# Mutating a nanobody against a katanin p80 C-terminal domain protein

The target was a katanin p80 subunit C-terminal domain-containing protein from seed plants (Spermatophyta).

Target sequence: MVVQQMWGRKDVKGLISALEKMSDHAVSADIVGVLIDKSDIITLDLCTCLLPVLTSLLDSKMDRHLGICMEILLKLVKTFGPLIHSTLSAGPSVGIDIQAEQRLERCNLCFIELEKISRSLLSLTRKGGSIAKSALELNLALQGMDKFMQSNMKNHSLD

Starting nanobody (numbered sequentially, not by an antibody scheme): QLQLVESGGGLVQPGGSLRLSCAASGFTFSTYLMAWVRQPHGKGLEYIATILSDGSRTWYSDSVKGRFTISRDNAKNTLYLQMNSLKPEDTAMYYCARLLILGGEIRVSYKGQGTQVTVSS

In silico complex, binder last:
Amino acid sequence: MVVQQMWGRKDVKGLISALEKMSDHAVSADIVGVLIDKSDIITLDLCTCLLPVLTSLLDSKMDRHLGICMEILLKLVKTFGPLIHSTLSAGPSVGIDIQAEQRLERCNLCFIELEKISRSLLSLTRKGGSIAKSALELNLALQGMDKFMQSNMKNHSLD
Amino acid sequence: QLQLVESGGGLVQPGGSLRLSCAASGFTFSTYLMAWVRQPHGKGLEYIATILSDGSRTWYSDSVKGRFTISRDNAKNTLYLQMNSLKPEDTAMYYCARLLILGGEIRVSYKGQGTQVTVSS
Repeated sequence: MVVQQMWGRKDVKGLISALEKMSDHAVSADIVGVLIDKSDIITLDLCTCLLPVLTSLLDSKMDRHLGICMEILLKLVKTFGPLIHSTLSAGPSVGIDIQAEQRLERCNLCFIELEKISRSLLSLTRKGGSIAKSALELNLALQGMDKFMQSNMKNHSLD
Repeated sequence: QLQLVESGGGLVQPGGSLRLSCAASGFTFSTYLMAWVRQPHGKGLEYIATILSDGSRTWYSDSVKGRFTISRDNAKNTLYLQMNSLKPEDTAMYYCARLLILGGEIRVSYKGQGTQVTVSS
């Protein structure tokens, strides 16, 4: 009931926040499945709160949940990956730009969550069938982000 | 208001142990990459340990690997550093830091006031 009310009022961000707190994989998978068909409404801001829900959904034992999760993850990475990469690679800007600072923060949050997801994918690439194929495709799409994190942590740790 | 408040520093003998704590407020702690950094007197900042937002991954400098353990409790908004087998070379001001990726690098976006650790006989 609460979920349908939030959807009807177009409070998608509030809905996704409720999903994270509930930690119910079946409900999360159903809502995420709806979002796949409406992916044009997904903004960078929505992506920041959706990714933690998807991280949790990767722990599901149900292949249907995993399939839905990987499908939307692939869409998010293809849609937002270039923006995240360019934003995190840009040098400091001169002056104050509140919108640029907010974009940087959101890109940072998304990148950190995607790093968590990339680690969870390793076990899924070994399952066989469509799950393993989807996990491999997603892992390849995340490869540049993974290399970036490892390179930065190595330099950070050395000195 | 964004705050990072370190505690647990003090004077300890070589080979001793200390546990540092950092209380975070004013931001969503559970979503940030966090670190401990230190500054020996008269020297620059040194990254010593970094932890992923959910605590699932950690990274250490070679100087502390095997001796120090970073951890976090996201329910309590607290970052920890367990320091074992302390050496005089570990003497420094220790800071809790919130990290940000900018310009292709990991940087400190906010740092607390620090807690002094002194290892001396």

All structures and changes in binding described here were predicted by computation, and none was measured.

## Design 1: G103A

G103A left predicted affinity about the same, so the starting nanobody remained the parent. Binder Gly103, in CDR3, made backbone hydrogen bonds to the backbone of target Leu88 and Ala90, where a helix gives way to a loop. Alanine kept these bonds, which need no side chain, and its methyl group added no contact.

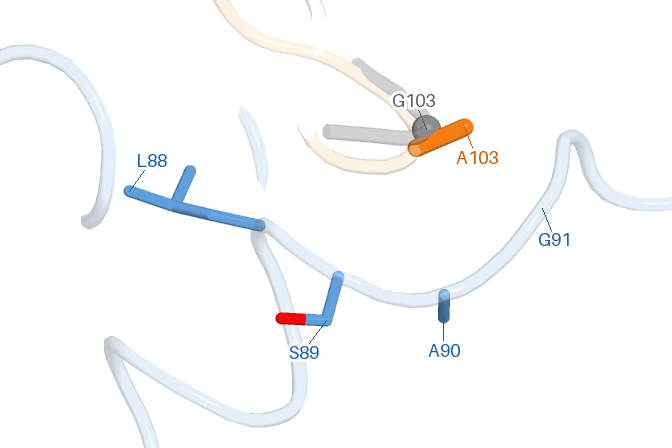
G103A, with the old residue in gray, the new one in orange, and target Leu88, Ser89, Ala90 and Gly91 in blue. Each close-up shows one of several predicted models, with close polar atoms joined by dashes; only those that persist from model to model count as bonds in the text.

## Design 2: I101S

With I101S, the modelled interaction became far weaker, and the mutation was dropped. Binder Ile101 had rested against target Leu88, Phe111 and Phe148 while its backbone hydrogen-bonded to target Asn108. The serine variant could not be placed reliably. A small polar side chain probably left that hydrophobic patch uncovered and deprived CDR3 of an anchor.

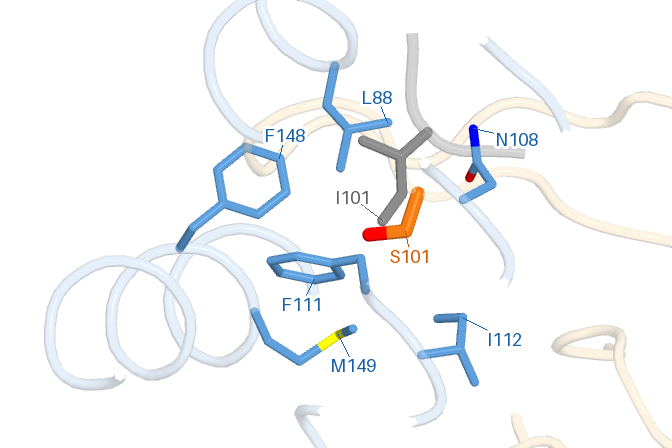
I101S laid onto the parent's pose, with target Leu88, Asn108, Phe111 and Phe148.

## Design 3: S53F

S53F ranked far worse than the parent and was discarded. In the binder's CDR2, Ser53 had only grazed target Ile112 and Lys116, yet phenylalanine there left the binding mode uncertain. There may have been too little room for a ring so close to the target helix.

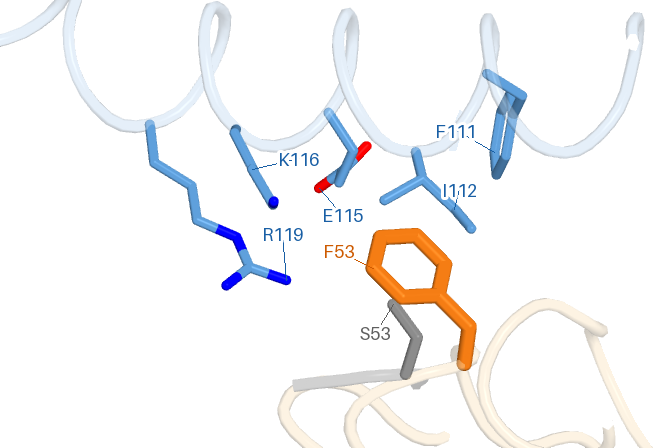
S53F near target Ile112, Glu115 and Lys116.

## Design 4: L52Y + L102R

Predicted affinity increased greatly with L52Y + L102R, and this design became the parent. In CDR2, binder Leu52 had leaned on target Lys116, whereas tyrosine lay against target Arg119 and Met149. In CDR3, binder Arg102 preserved leucine's contacts with target Pro92 and Leu104 and added a salt bridge to target Glu101. Arginine suits such a site because its hydrocarbon stem can cover nonpolar surface while its tip reaches an acid.

Elsewhere, binder Leu45 and Tyr47 gained contacts with target Leu158 and Ser157, respectively, while binder Leu33 and Trp59 lost theirs with target Met153. Since the mutations came together, neither can be credited alone.

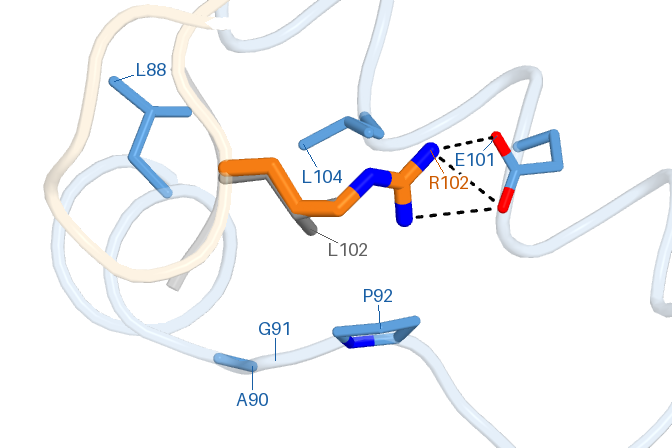
L102R with target Pro92, Glu101 and Leu104.

## Design 5: L33F + I101E

The pair L33F + I101E made the modelled interface deteriorate sharply and was not kept. Binder Leu33, in CDR1, had contacted target Ile112, and binder Ile101 had covered the hydrophobic patch around target Phe111. No dependable arrangement emerged for the variant. The cost of burying a glutamate would fit the earlier serine result, but the larger ring at position 33 could also have contributed.

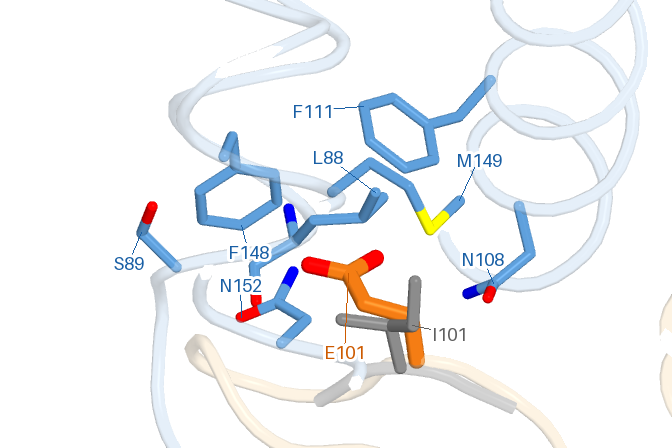
I101E superimposed on the parent's pose, with target Leu88, Phe111 and Phe148.

## Design 6: R107F

R107F ranked level with the parent, which stayed in place. Late in CDR3, binder Arg107 had touched target Ser157, while phenylalanine met target Leu104 instead. Hydrogen bonds from binder Ser56 to target Arg119 and from binder Glu105 to target Ser157 disappeared. The new nonpolar contact may have roughly offset those losses.

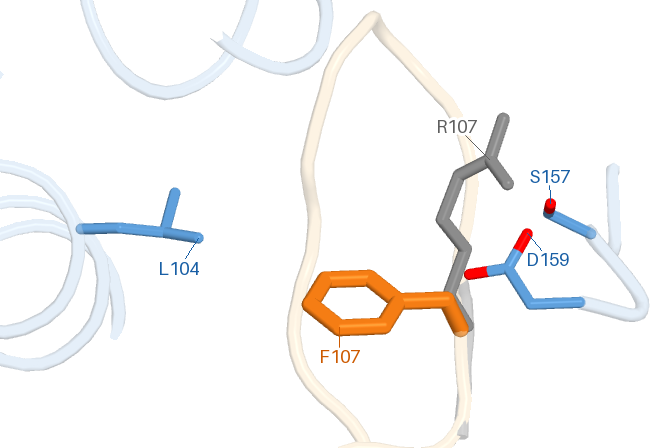
R107F with target Leu104, Ser157 and Asp159.

## Design 7: R98Y

A large decrease in predicted affinity followed R98Y, so arginine stayed. At the base of CDR3, binder Arg98 had formed a salt bridge with target Glu105. Tyrosine cannot supply that charge, and the variant had no trustworthy placement. Either the lost pairing or the ring's effect on the loop could have been responsible.

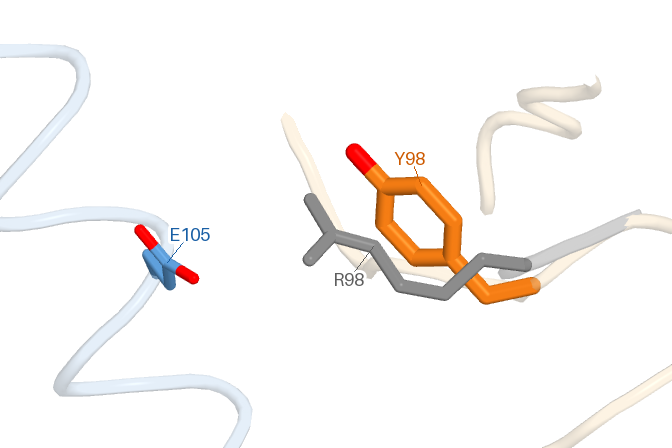
R98Y laid onto the parent's pose beside target Glu105.

## Design 8: G104N

The modelled interaction was about as strong with G104N as without it, and the parent was retained. Binder Asn104 kept glycine's backbone hydrogen bond to target Leu88, hydrogen-bonded to target Ser89, and settled against that serine and target Phe148. However, binder Ile101 lost contact with Phe148, as did binder Tyr32 with target Glu105, so the changes may have cancelled out.

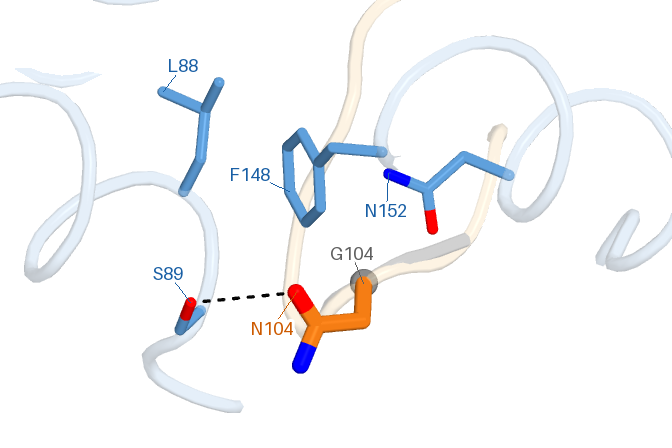
G104N among target Leu88, Ser89, Phe148 and Asn152.

## Design 9: Y52Q

Y52Q improved the modelled interface and was carried forward. Binder Gln52 gave up tyrosine's contacts with target Arg119 and Met149, instead hydrogen-bonding to target Glu115 and lying along target Lys116. A flexible, neutral amide plausibly suited this charged stretch of helix better than a ring.

The surroundings changed too. Binder Leu33 and Trp59 reached target Met149, and binder Ser53 gained a hydrogen bond to target Lys116. These gains apparently outweighed losing binder Tyr47's contacts with target Ser157 and binder Asp54's salt bridge with target Arg119.

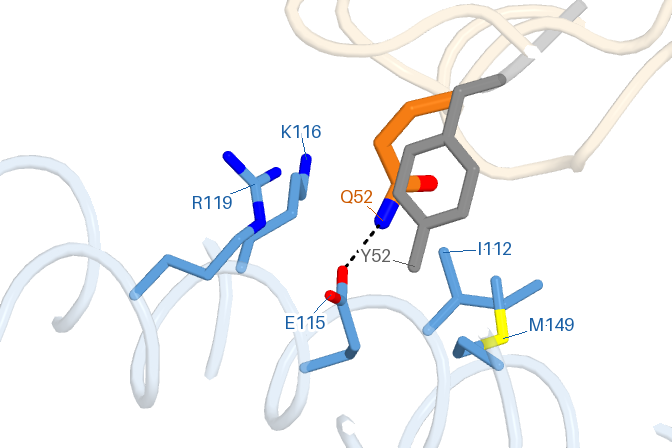
Y52Q with target Glu115, Lys116, Arg119 and Met149.

## Design 10: R98Y

On the new parent, R98Y again ranked far worse and was rejected. Here binder Arg98 had only brushed target Glu105, and tyrosine found no consistent target contact. The nanobody shifted, separating binder Tyr32 from target Leu109 and breaking the contacts of binder Gln52 and Ser53 with target Lys116. Because the penalty appeared even without a salt bridge to lose, a disturbed loop shape would better explain both R98Y results.

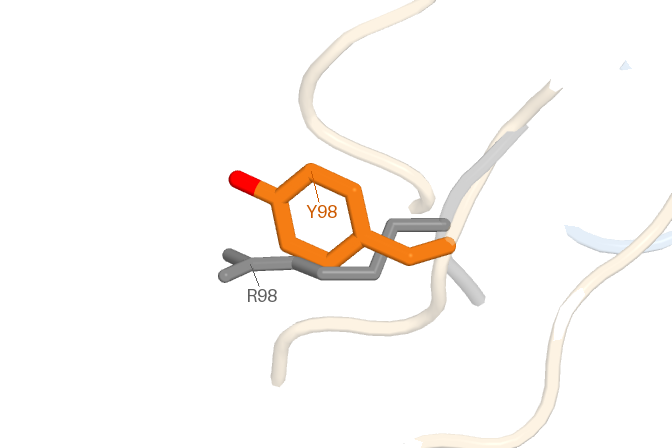
R98Y, with the parent binder laid onto the new pose and no target residue near enough to draw.

## Design 11: R102N

R102N weakened the modelled interaction and was not adopted. Binder Asn102 still touched target Leu104 but lost arginine's contact with target Pro92 and its salt bridge to target Glu101. This single mutation suggested that length, positive charge or both mattered here.

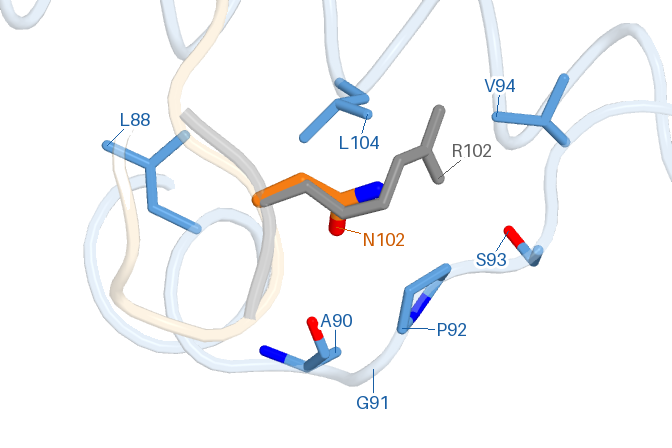
R102N with target Pro92, Val94 and Leu104.

## Design 12: T31R

Predicted affinity increased with T31R, giving a new parent. In CDR1, binder Thr31 had made only glancing contact with target Leu109 and Ile112. Arginine hydrogen-bonded to the backbone of target Thr48 and Leu109, lay against target Pro52 and Leu109, and formed a salt bridge with target Glu113. Its reach and charged tip probably engaged surface that threonine was too short to use.

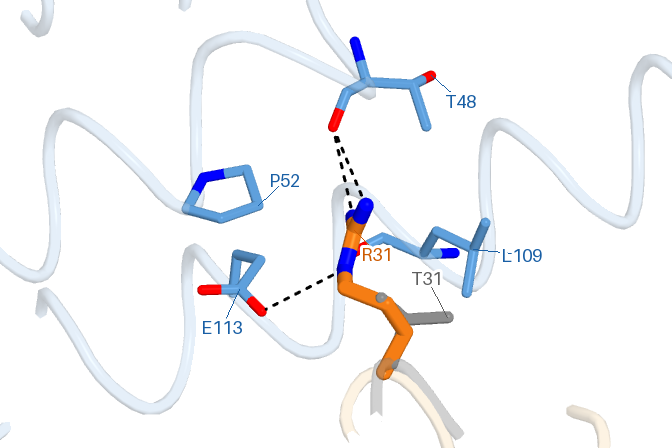
T31R among target Thr48, Pro52, Leu109 and Glu113.

## Design 13: G103A

Repeated on this parent, G103A made no appreciable difference to the ranking, and glycine stayed. The binder's backbone hydrogen bonds to target Leu88 and Ala90 again survived, consistent with this position working through its main chain.

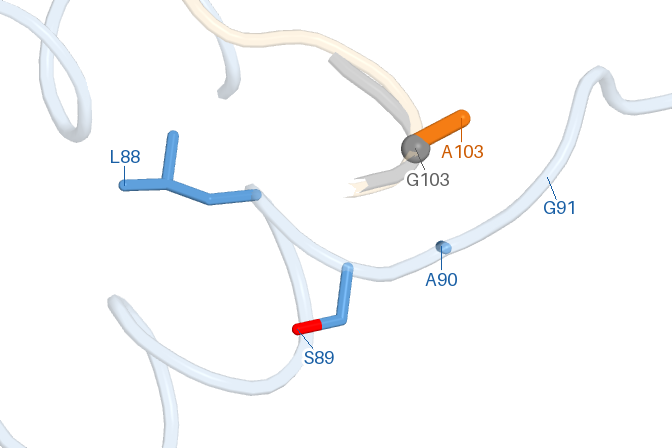
G103A beside target Leu88, Ser89, Ala90 and Gly91.

## Design 14: L100N + G104L

L100N + G104L left the modelled interface neither better nor worse overall, so the parent stood. Binder Leu100 had nestled against target Leu104 and Asn108, which asparagine hardly reached. Meanwhile, the binder's new Leu104 kept the backbone bond to target Leu88 and added packing against target Leu88, Ser89 and Phe148. A gain may have balanced a loss, or both may have mattered little.

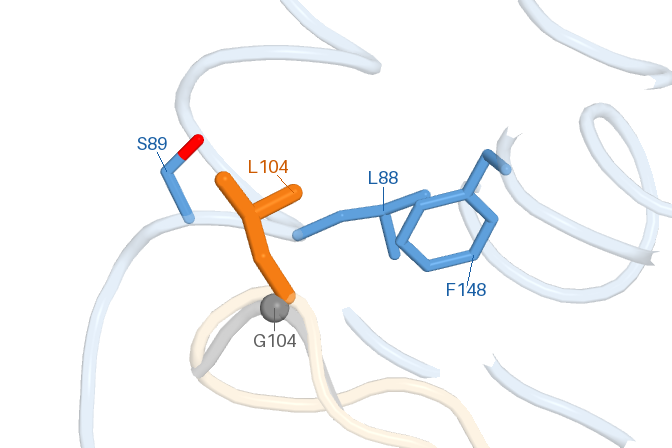
G104L with target Leu88, Ser89 and Phe148.

## Design 15: R57K + L100D

Predicted affinity held about steady with R57K + L100D, and neither mutation was kept. In CDR2, binder Arg57 had formed salt bridges with target Glu115 and Asp146 and touched target Gln150 and the like-charged Arg119. Lysine retained only the Arg119 contact. Binder Asp100 scarcely reached target Asn108, while binder Ile106 gained contact with target Met149. Less repulsion might have helped, but the contacts did not fully explain why these losses cost so little.

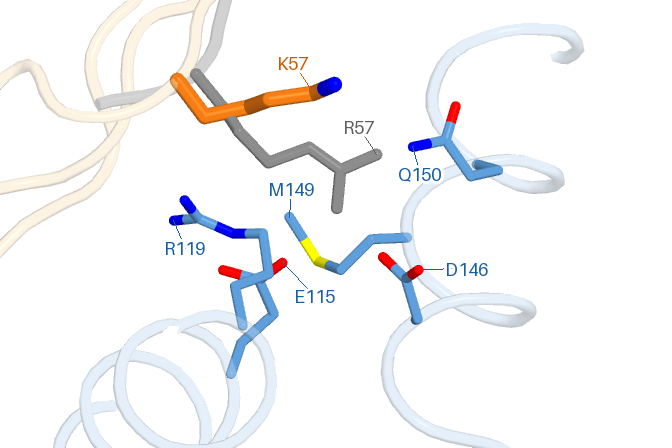
R57K with target Glu115, Arg119, Asp146 and Gln150.

## The best design and what the predictions favor

Design 12 was the best overall. It carried T31R + L52Q + L102R relative to the start, ranked far better than that nanobody, and had a confidently predicted interface.

Its sequence: QLQLVESGGGLVQPGGSLRLSCAASGFTFSRYLMAWVRQPHGKGLEYIATIQSDGSRTWYSDSVKGRFTISRDNAKNTLYLQMNSLKPEDTAMYYCARLLIRGGEIRVSYKGQGTQVTVSS

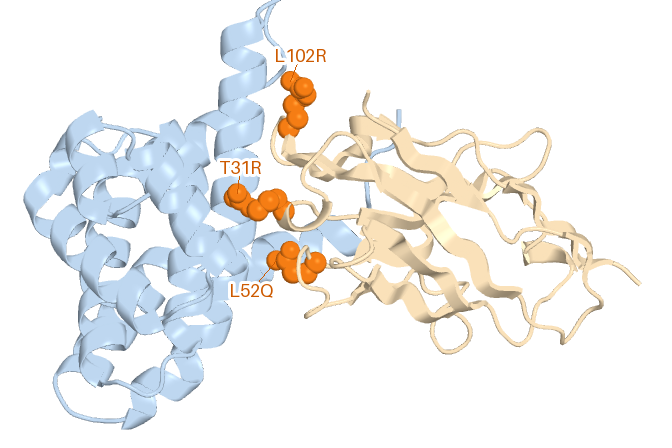
The whole complex, with the target in pale blue, the binder in pale orange, and the side chains from T31R + L52Q + L102R as orange spheres.

The predictions favor a hydrophobic anchor at binder position 101, with isoleucine covering target Leu88, Phe111 and Phe148. Beside it, binder positions 103 and 104 supply backbone hydrogen bonds. Glycine sufficed at both, although alanine was tolerated at 103 and larger residues at 104.

Around that core, the models prefer long polar side chains on the binder: arginine at 31 for target Glu113, glutamine at 52 for target Glu115 and Lys116, and arginine at 102 for target Glu101. Binder positions 57, 100 and 107 appeared more permissive, though the first two were changed only in double mutants.

The changes to avoid, by these predictions, are a small polar residue at binder position 101 (and probably a charged one), a bulky ring in place of binder Ser53, tyrosine in place of binder Arg98, and a short neutral amide in place of binder Arg102.